Scientist: The target is an EF-hand domain-containing protein from Gammaproteobacteria, possibly one domain of it, and the binder is a nanobody; each chain is numbered straight through from its first residue.
Target sequence: MYRVTLVCKGLNHSVGSKVSNYILEEFKEHRNWHINPQCKWLNNILKFTSETDFDDDGQATLDEFGDCLVACVEDYCDSKITIESVEKVGRGI
Starting nanobody: EVQLVESGGGVVQPGGSLRLSCVASRILTSDDMMAWYRQTPGNQRDWLATIGRNDRLYYADSVKGRFTVSRDNAKNTVYLQMNSLRPEDTALYYCRDLDYNYWGQGTLVTVSS

Here is the predicted structure of the unmutated complex.
Amino acid sequence: MYRVTLVCKGLNHSVGSKVSNYILEEFKEHRNWHINPQCKWLNNILKFTSETDFDDDGQATLDEFGDCLVACVEDYCDSKITIESVEKVGRGI
Amino acid sequence: EVQLVESGGGVVQPGGSLRLSCVASRILTSDDMMAWYRQTPGNQRDWLATIGRNDRLYYADSVKGRFTVSRDNAKNTVYLQMNSLRPEDTALYYCRDLDYNYWGQGTLVTVSS
Repeated sequence: MYRVTLVCKGLNHSVGSKVSNYILEEFKEHRNWHINPQCKWLNNILKFTSETDFDDDGQATLDEFGDCLVACVEDYCDSKITIESVEKVGRGI
Repeated sequence: EVQLVESGGGVVQPGGSLRLSCVASRILTSDDMMAWYRQTPGNQRDWLATIGRNDRLYYADSVKGRFTVSRDNAKNTVYLQMNSLRPEDTALYYCRDLDYNYWGQGTLVTVSS
């Protein structure tokens, strides 16, 4: 199992908390191949984590997060998403 | 609602090959996330392989080099080519649509001498 941590910068501070709540809800309800999703807005940074069976370079998680962001932010072109870390975790069993 | 139908399972000797098919009731594109799992009695389903966006491929260590996932979007079909089969590959094999979290009914593969 792989834990991916994403960092998104450049979102408008007025929408950050809403965006974080939307993304967390979307992953919990509709993207359940992601385990233990967390999304926090702090200091104008959106930080997302989740765990998957297979995403060993973080790209699949980045793609899913980006789709959620596009769905809820009108001008996301100014935002920048980076993969902060990918860790092999738990019993990747 | 999406329906997935697996086929191609059967009985094969160790070292043999099988190709499994999964036909989806919806149009598949290179943006769709599709996966194969297997399950033995009394155990959880084990992830085997994923074909993701732009046909990016992922494999579990236990099958890497022996199994190949692919798809033919013109036929709405995902394949699992299984080579060098071993008795421990005996299981019920499932196709999963990751985007909608739908599972097929499974197709049985038995590897025995």

Colleague: Everything here, structures and outcomes alike, is computed rather than measured: the binding predictions come from a model's own score for the interface.

Scientist: The first mutant is T50F/Y58V/N101I, with two changes in CDR2 and one in CDR3. How does it compare with the starting design?

Colleague: Predicted binding is greatly reduced, so the starting design remains the current lead. There, the binder's Thr50 and Tyr58 both pack on the target's Phe54, while Asn101 packs on and hydrogen-bonds to the target's Asn32. The model can't settle on a placement for the mutant, so there are no new contacts to compare. One likely contributor is N101I, since isoleucine's side chain can't form a hydrogen bond, but the three changes can't be separated.

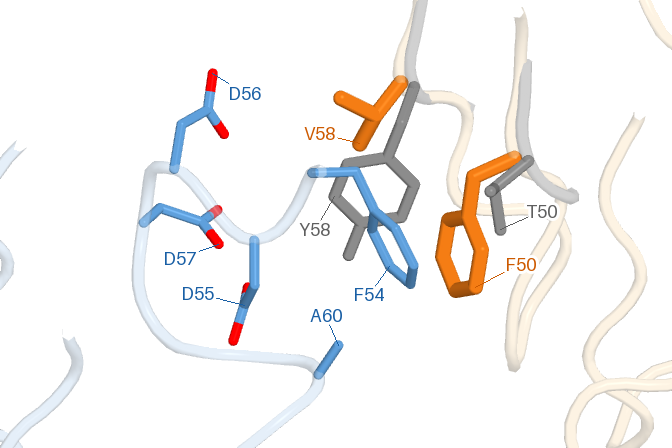
Y58V and T50F laid onto the earlier design's pose, near target residues Phe54, Asp55, Asp56, Asp57 and Ala60; the old side chains are gray, the new ones orange and the target's residues blue. Only one of the repeated predictions is pictured each time, with dashes for its possible hydrogen bonds; the text counts only contacts that most of the models share.

Scientist: Next is Y58L/L98D/D99N. Tyr58 is in CDR2, and the other two are neighbours in CDR3.

Colleague: This one falls far behind the current lead in the prediction. In the lead, the binder's Leu98 packs on the target's Trp33 and Phe54, and Asp99 sits near the target's Glu64, negative beside negative. D99N would remove that like charge, yet the mutant as a whole has no reliable predicted pose. L98D may be costly because it puts a charged group where a greasy one met two aromatic rings. That is an inference, as Y58L changes at the same time.

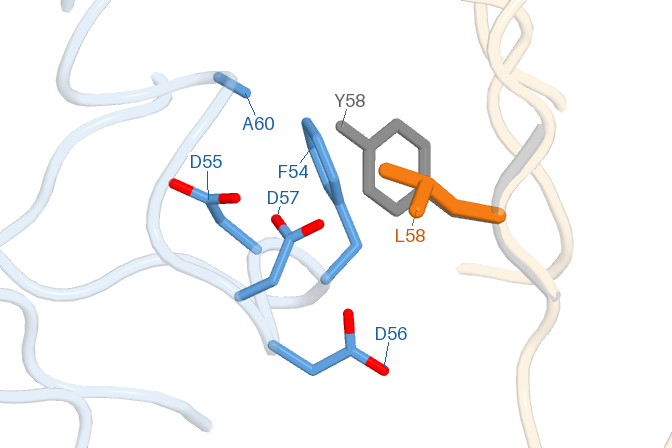
Y58L laid onto the earlier design's pose, with target residues Phe54, Asp55, Asp56, Asp57 and Ala60.

Scientist: What about M33W/Y58V/L98F? That puts a larger aromatic side chain at 33 in CDR1 and at 98 in CDR3, and a smaller side chain at 58.

Colleague: It comes out behind, plainly though not drastically, and the current lead stays. Met33 and Leu98 of the binder both pack on the target's Trp33 and Phe54, and Tyr58 also packs on Phe54. The mutant's pose is too uncertain to show what replaces those contacts. Tryptophan is much bulkier than methionine, so crowding at 33 is possible, but nothing here isolates it.

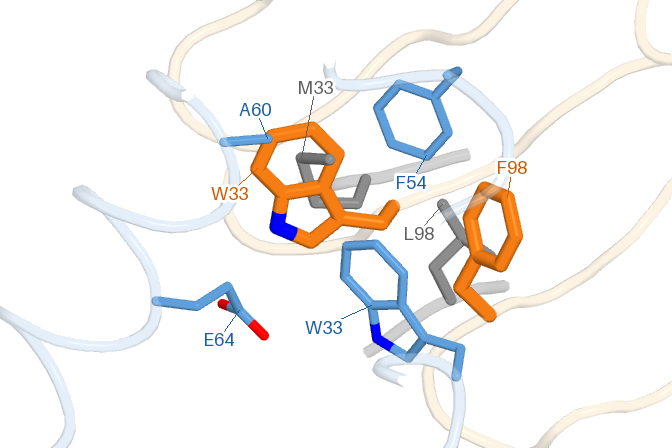
M33W and L98F, with target residues Trp33, Phe54, Ala60 and Glu64.

Scientist: Now R53S/Y58P, both in CDR2. Arg53 looks well placed among the target's acidic residues.

Colleague: Predicted binding drops sharply, and neither change is kept. Arg53 packs on the target's Asp63 and forms salt bridges with Glu64 and Asp67; serine is shorter and uncharged. At 58, proline replaces a ring that packs on the target's Phe54. Proline also restricts the backbone, which may disturb the loop. The model gives no dependable pose for the pair, so the share owed to each change stays open.

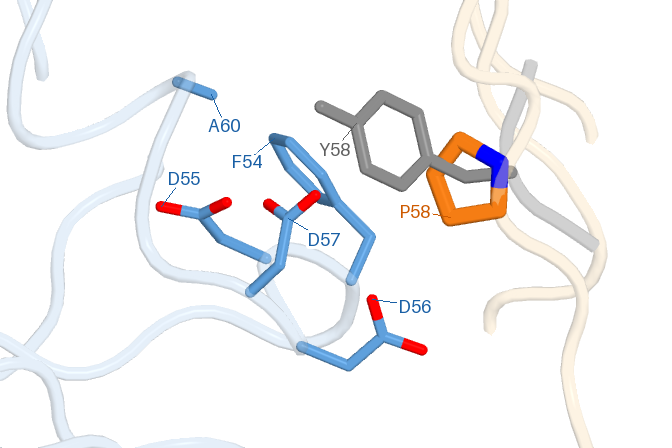
Y58P, with target residues Phe54, Asp55, Asp56, Asp57 and Ala60.

Scientist: R96H/L98N stays within CDR3. Does the current lead tolerate it?

Colleague: No, the mutant is predicted to bind far less well. Arg96 only grazes the target's Asn32 and Trp33 in the lead, whereas Leu98 packs firmly on Trp33 and Phe54. Asparagine puts a polar group against those rings, a plausible reason for the loss. Still, R96H comes along with it, and the modelled complex is too unsure to compare contact by contact.

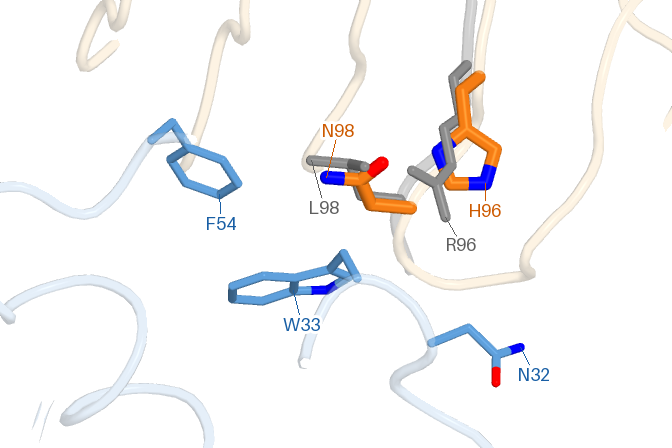
L98N and R96H, with target residues Asn32, Trp33 and Phe54.

Scientist: R53K is a single change in CDR2 that keeps the positive charge. What does it do?

Colleague: Predicted binding is essentially unchanged, so the current lead stays as it is, with Arg53. The binder's Lys53 keeps the salt bridges to the target's Glu64 and Asp67 but loses the packing on Asp63. The retained charge probably explains why so little changes.

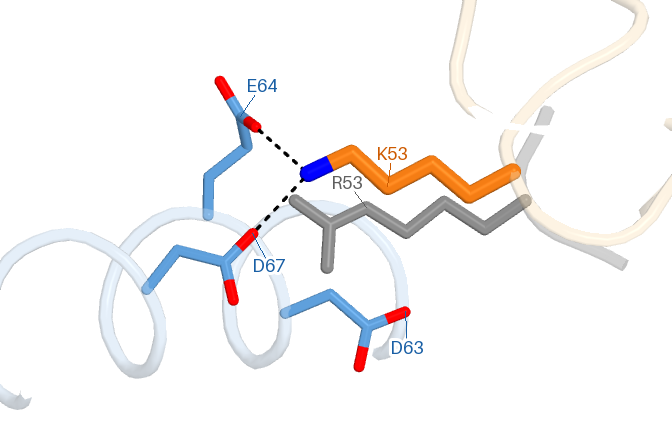
R53K, with target residues Asp63, Glu64 and Asp67.

Scientist: M33K/N101K puts a lysine in CDR1 and another in CDR3. The target has plenty of acidic residues nearby, so does the extra charge help?

Colleague: It doesn't: the mutant lands far behind the current lead. Met33 packs on the target's Trp33 and Phe54, and Asn101 packs on and hydrogen-bonds to Asn32. With lysine at both positions, the model finds no trustworthy arrangement. A charged side chain is a poor match for the two aromatic residues facing position 33, which may account for part of the loss, though N101K could matter as well.

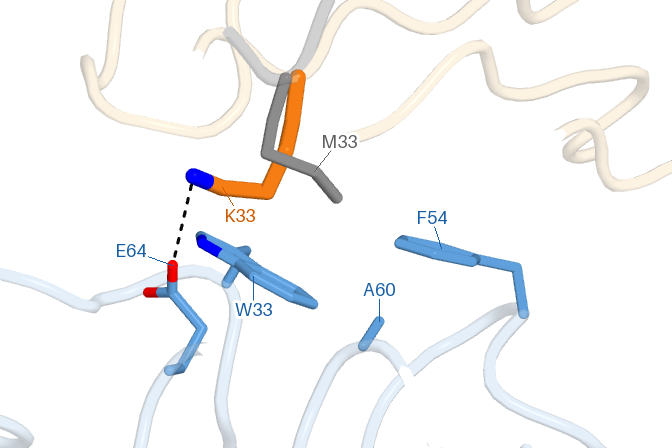
M33K, with target residues Trp33, Phe54, Ala60 and Glu64.

Scientist: Y58N tests Tyr58 in CDR2 on its own. Is the aromatic ring needed there?

Colleague: Apparently not in this pose, because predicted binding is about level with the current lead. It isn't an advance, so Tyr58 stays. The binder's Asn58 still packs on the target's Phe54. Around it, Arg53 gives up its packing on Asp63 and its salt bridge with Asp67 but packs on Glu64, Arg96 gains a salt bridge with Asp53, and Asp99 gains a hydrogen bond from its backbone to Asn32. These gains and losses may roughly cancel.

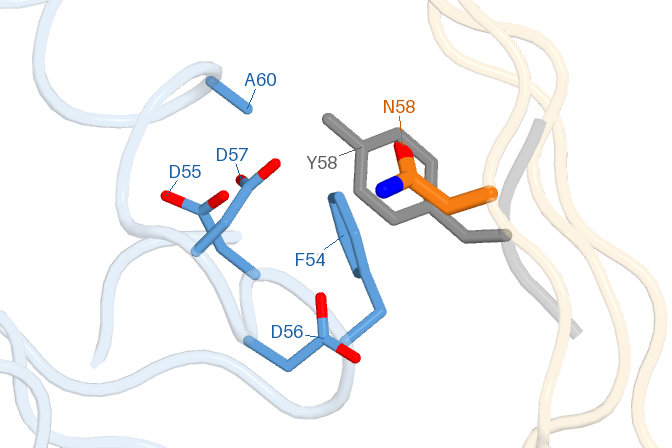
Y58N, with target residues Phe54, Asp55, Asp56, Asp57 and Ala60.

Scientist: L98M/D99Y returns to the middle of CDR3, with one greasy side chain swapped for another and an acid replaced by tyrosine.

Colleague: Predicted binding is improved, and both changes carry forward into a new lead. Met98 keeps the packing on the target's Trp33 and Phe54 and adds a hydrogen bond from its own backbone to Trp33. Tyr99 makes only slight contact with His30 and Arg31, but the negative charge near Glu64 is gone, which may help. Elsewhere, Met33 now packs on Ala60 and Tyr58 hydrogen-bonds to Asp57. Against that, Tyr37 loses its hydrogen bond to Asp53, Arg53 its salt bridge with Glu64, and Asn101 its packing on Asn32. The two changes share the credit.

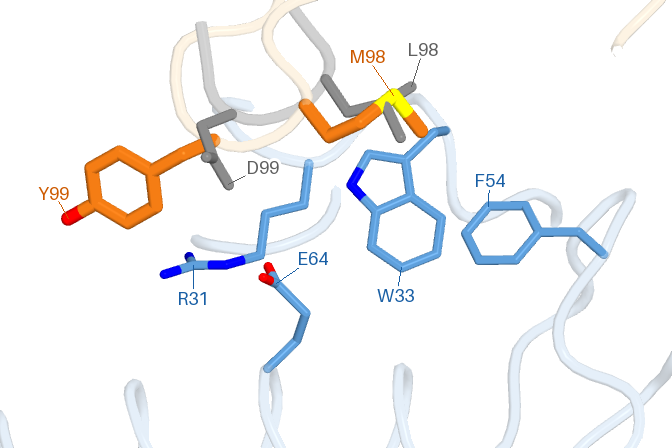
L98M and D99Y, with target residues Arg31, Trp33, Phe54 and Glu64.

Scientist: On that new lead, R56T/Y58S trims two CDR2 side chains. What follows?

Colleague: A large predicted loss, so both original residues stay. In the current lead, Arg56 packs on the target's Gln59 and forms a salt bridge with Asp63, while Tyr58 packs on Phe54 and hydrogen-bonds to Asp57. Threonine has no positive charge to offer Asp63, a likely cost. The mutant's pose isn't clear enough to confirm it, and Y58S may contribute.

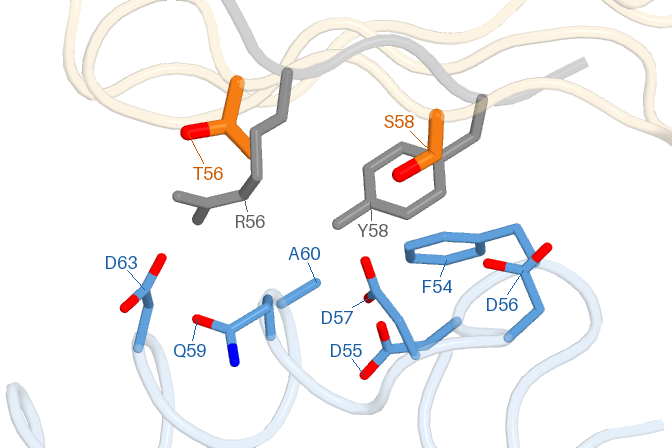
Y58S and R56T, with target residues Phe54, Asp55, Asp56, Asp57, Gln59, Ala60 and Asp63.

Scientist: M33P puts a proline in CDR1, by itself. Can the loop accept it?

Colleague: It seems so: the prediction shows no real difference, and the current lead keeps Met33. Pro33 still packs on the target's Trp33 but gives up Phe54 and Ala60. Tyr37 regains its hydrogen bond to Asp53 and Arg53 its salt bridge with Glu64, while Arg96 and Asn101 each lose a hydrogen bond to Asn32. The new polar contacts may offset the lost ones.

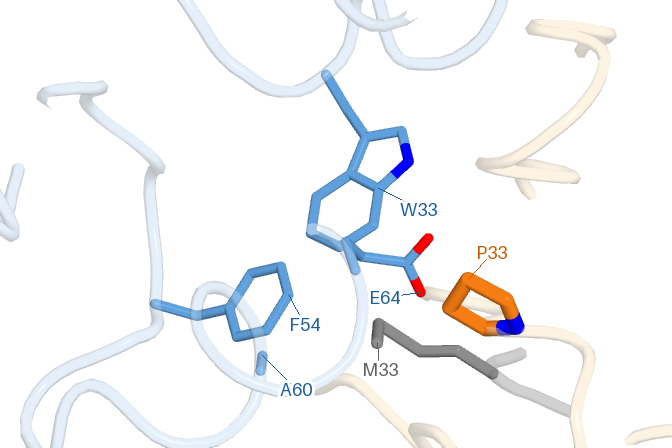
M33P, with target residues Trp33, Phe54, Ala60 and Glu64.

Scientist: M33L/Y58F looks mild, with leucine for methionine in CDR1 and a tyrosine that loses only its hydroxyl in CDR2.

Colleague: Mild or not, it comes out far behind the current lead. Leu33 has only faint contact with the target's Phe54 and Glu64, where Met33 packed on Trp33, Phe54 and Ala60. Phe58 still packs on Phe54 but, without the hydroxyl, can't keep the hydrogen bond to Asp57. The binder's Arg56 also swaps its contacts with Gln59 and Asp63 for a salt bridge with Asp57. The lost packing at 33 may weigh most, though the pair doesn't prove it.

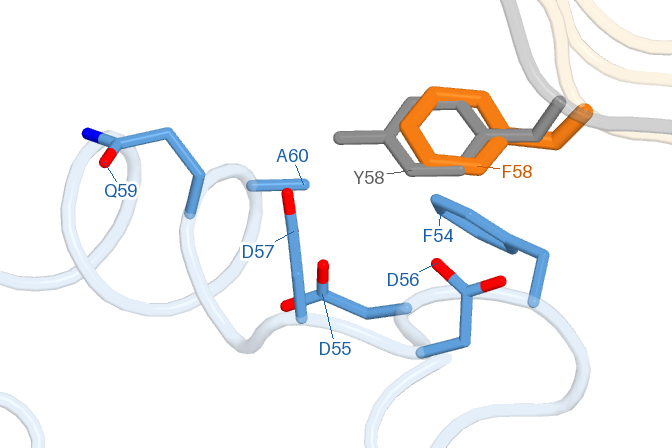
Y58F, with target residues Phe54, Asp55, Asp56, Asp57, Gln59 and Ala60.

Scientist: M98F, a single change in CDR3, sets a ring against the target's Trp33 and Phe54. Better or worse than methionine?

Colleague: Neither, as predicted binding holds steady and Met98 stays in the current lead. Phe98 still packs on both target residues but loses the backbone hydrogen bond to Trp33. Both side chains are large and nonpolar, which probably makes them near equivalents here.

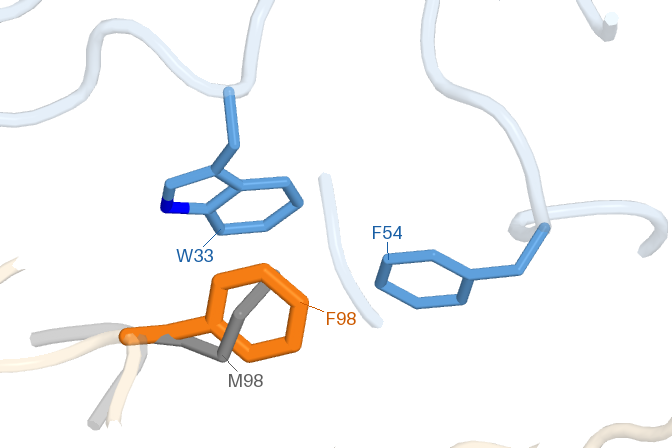
M98F, with target residues Trp33 and Phe54.

Scientist: R53T/R56K changes two CDR2 arginines at once. Does the interface hold?

Colleague: Not fully: predicted binding is reduced, and the current lead keeps both arginines. Arg53 packs on the target's Asp63 and forms a salt bridge with Asp67, whereas Thr53 merely brushes Asp63. Lys56 keeps its charge but pairs with Asp57 instead of Asp63 and no longer packs on Gln59. Met33's packing on Ala60 and Tyr58's hydrogen bond to Asp57 disappear too. Thinner contact at 53 is one reasonable explanation, but R56K is tied up in the result.

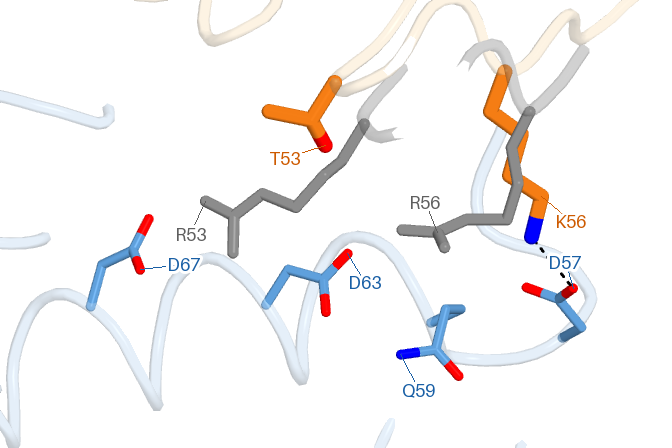
R56K and R53T, with target residues Asp57, Gln59, Asp63 and Asp67.

Scientist: R53I also removes the positive charge at 53, but with a greasy side chain and no other change.

Colleague: This mutant comes out ahead in the prediction and becomes the current lead. Ile53 packs on the target's Asp63 and Glu64, though the salt bridge with Asp67 is gone. Tyr99 now packs on and hydrogen-bonds to His30, and Met33 gains Glu64 while losing Phe54. Trp47 loses its packing on Asp53, and Asn101 its hydrogen bond to Asn32. So a charge at 53 isn't essential, but the mixed contacts don't clearly explain the gain.

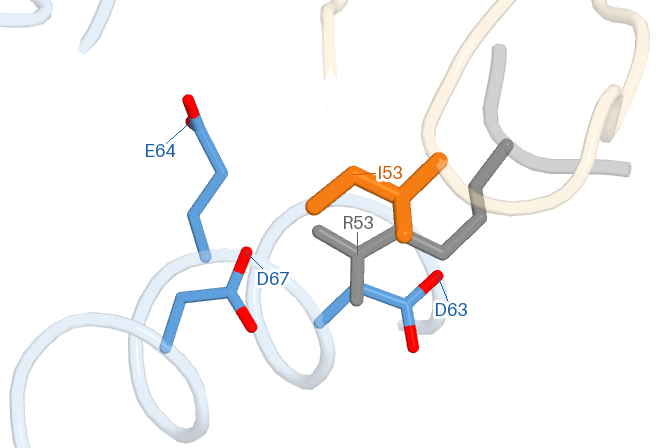
R53I, with target residues Asp63, Glu64 and Asp67.

Scientist: M33P/T50M/N54Q starts from that lead, with proline in CDR1 and two longer side chains in CDR2.

Colleague: Predicted binding is improved by a large margin, and all three changes carry forward. The whole pose shifts. Pro33 keeps only the target's Trp33, Met50 packs on Phe54 as Thr50 did, and Gln54 lightly touches Asp67, where Asn54 had no steady contact. Tyr37 now packs on and hydrogen-bonds to Asp53. Ile53 moves from Asp63 and Glu64 to Trp33, and Arg56 leaves Gln59. Methionine offers Phe54 more nonpolar surface than threonine, which may help, but the gain belongs to the set.

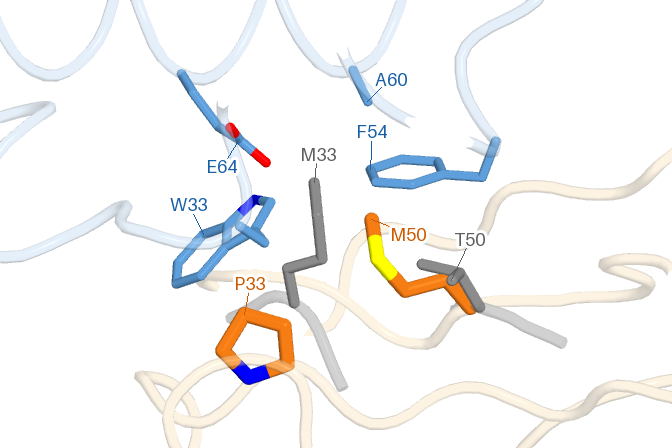
M33P and T50M, with target residues Trp33, Phe54, Ala60 and Glu64.

Scientist: M50I then changes only that new methionine in CDR2. Will another greasy residue do?

Colleague: It won't, according to the prediction: the mutant falls far behind, and Met50 stays. Methionine packs on the target's Phe54; with isoleucine, the model loses confidence in the pose altogether. Being nonpolar is evidently not enough. Isoleucine is shorter and branched, so it may fit this spot less well than the flexible methionine.

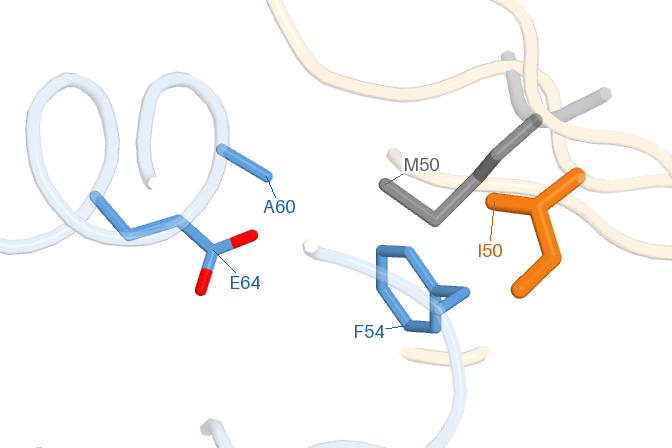
M50I, with target residues Phe54, Ala60 and Glu64.

Scientist: And Y58V/R96Y, one change in CDR2 and one in CDR3?

Colleague: Predicted binding is again greatly reduced, and the current lead is untouched. In its shifted pose, Tyr58 packs on the target's Gln59 and Ala60 and hydrogen-bonds to Asp63, while Arg96 forms a salt bridge with Asp53. Valine can't make that hydrogen bond, and tyrosine lacks the positive charge for that salt bridge. Either loss could matter, but no confident pose shows what takes their place.

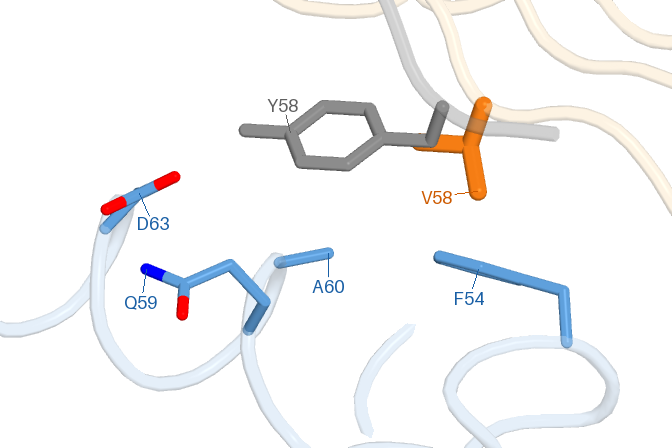
Y58V, with target residues Phe54, Gln59, Ala60 and Asp63.

Scientist: Which design is the overall best, then?

Colleague: The M33P/T50M/N54Q mutant, which also carries L98M/D99Y and R53I. It is predicted to bind far better than the starting design, and its modelled interface is confident.
Final nanobody: EVQLVESGGGVVQPGGSLRLSCVASRILTSDDPMAWYRQTPGNQRDWLAMIGIQDRLYYADSVKGRFTVSRDNAKNTVYLQMNSLRPEDTALYYCRDMYYNYWGQGTLVTVSS

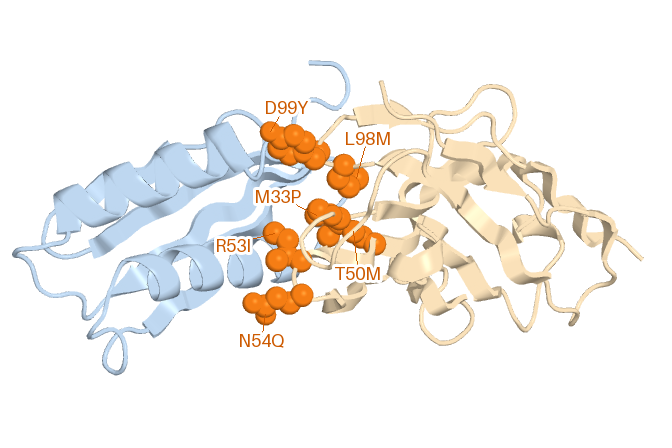
The whole final complex, with the target in pale blue, the binder in pale orange and the side chains that differ from the start as orange spheres.

Scientist: What does this target want from a binder?

Colleague: The predictions favor a nonpolar centre with well-placed polar contacts around it. The target's Trp33 and Phe54 form that centre. Position 98 suits a large nonpolar side chain: methionine and phenylalanine score alike, while both mutants with a polar residue there do badly, always alongside other changes. At 50, methionine is favored and isoleucine is not. Position 33 accepts proline; lysine, leucine and tryptophan appear only in losing combinations.

Around the centre, the target is rich in acid. The final model has Arg56 meeting Asp63 and Asp67, Arg96 meeting Asp53, and Tyr37 hydrogen-bonding to Asp53. Keeping those positive charges looks prudent, though 56 and 96 were never changed alone. Charge isn't needed everywhere, since isoleucine beats arginine at 53.

Tyr58 deserves caution. Asparagine matches it in the starting pose, but every other replacement comes in a losing combination, and in the final pose it touches Gln59, Ala60 and Asp63. At 99, tyrosine is a sound choice: it reaches Glu29, His30, Asn32 and Trp33 in the final model, and it avoids an acid close to Glu64.

The things to avoid are a charge facing the aromatic pair, a negative charge near the acidic helix, and the assumption that any greasy side chain will fit.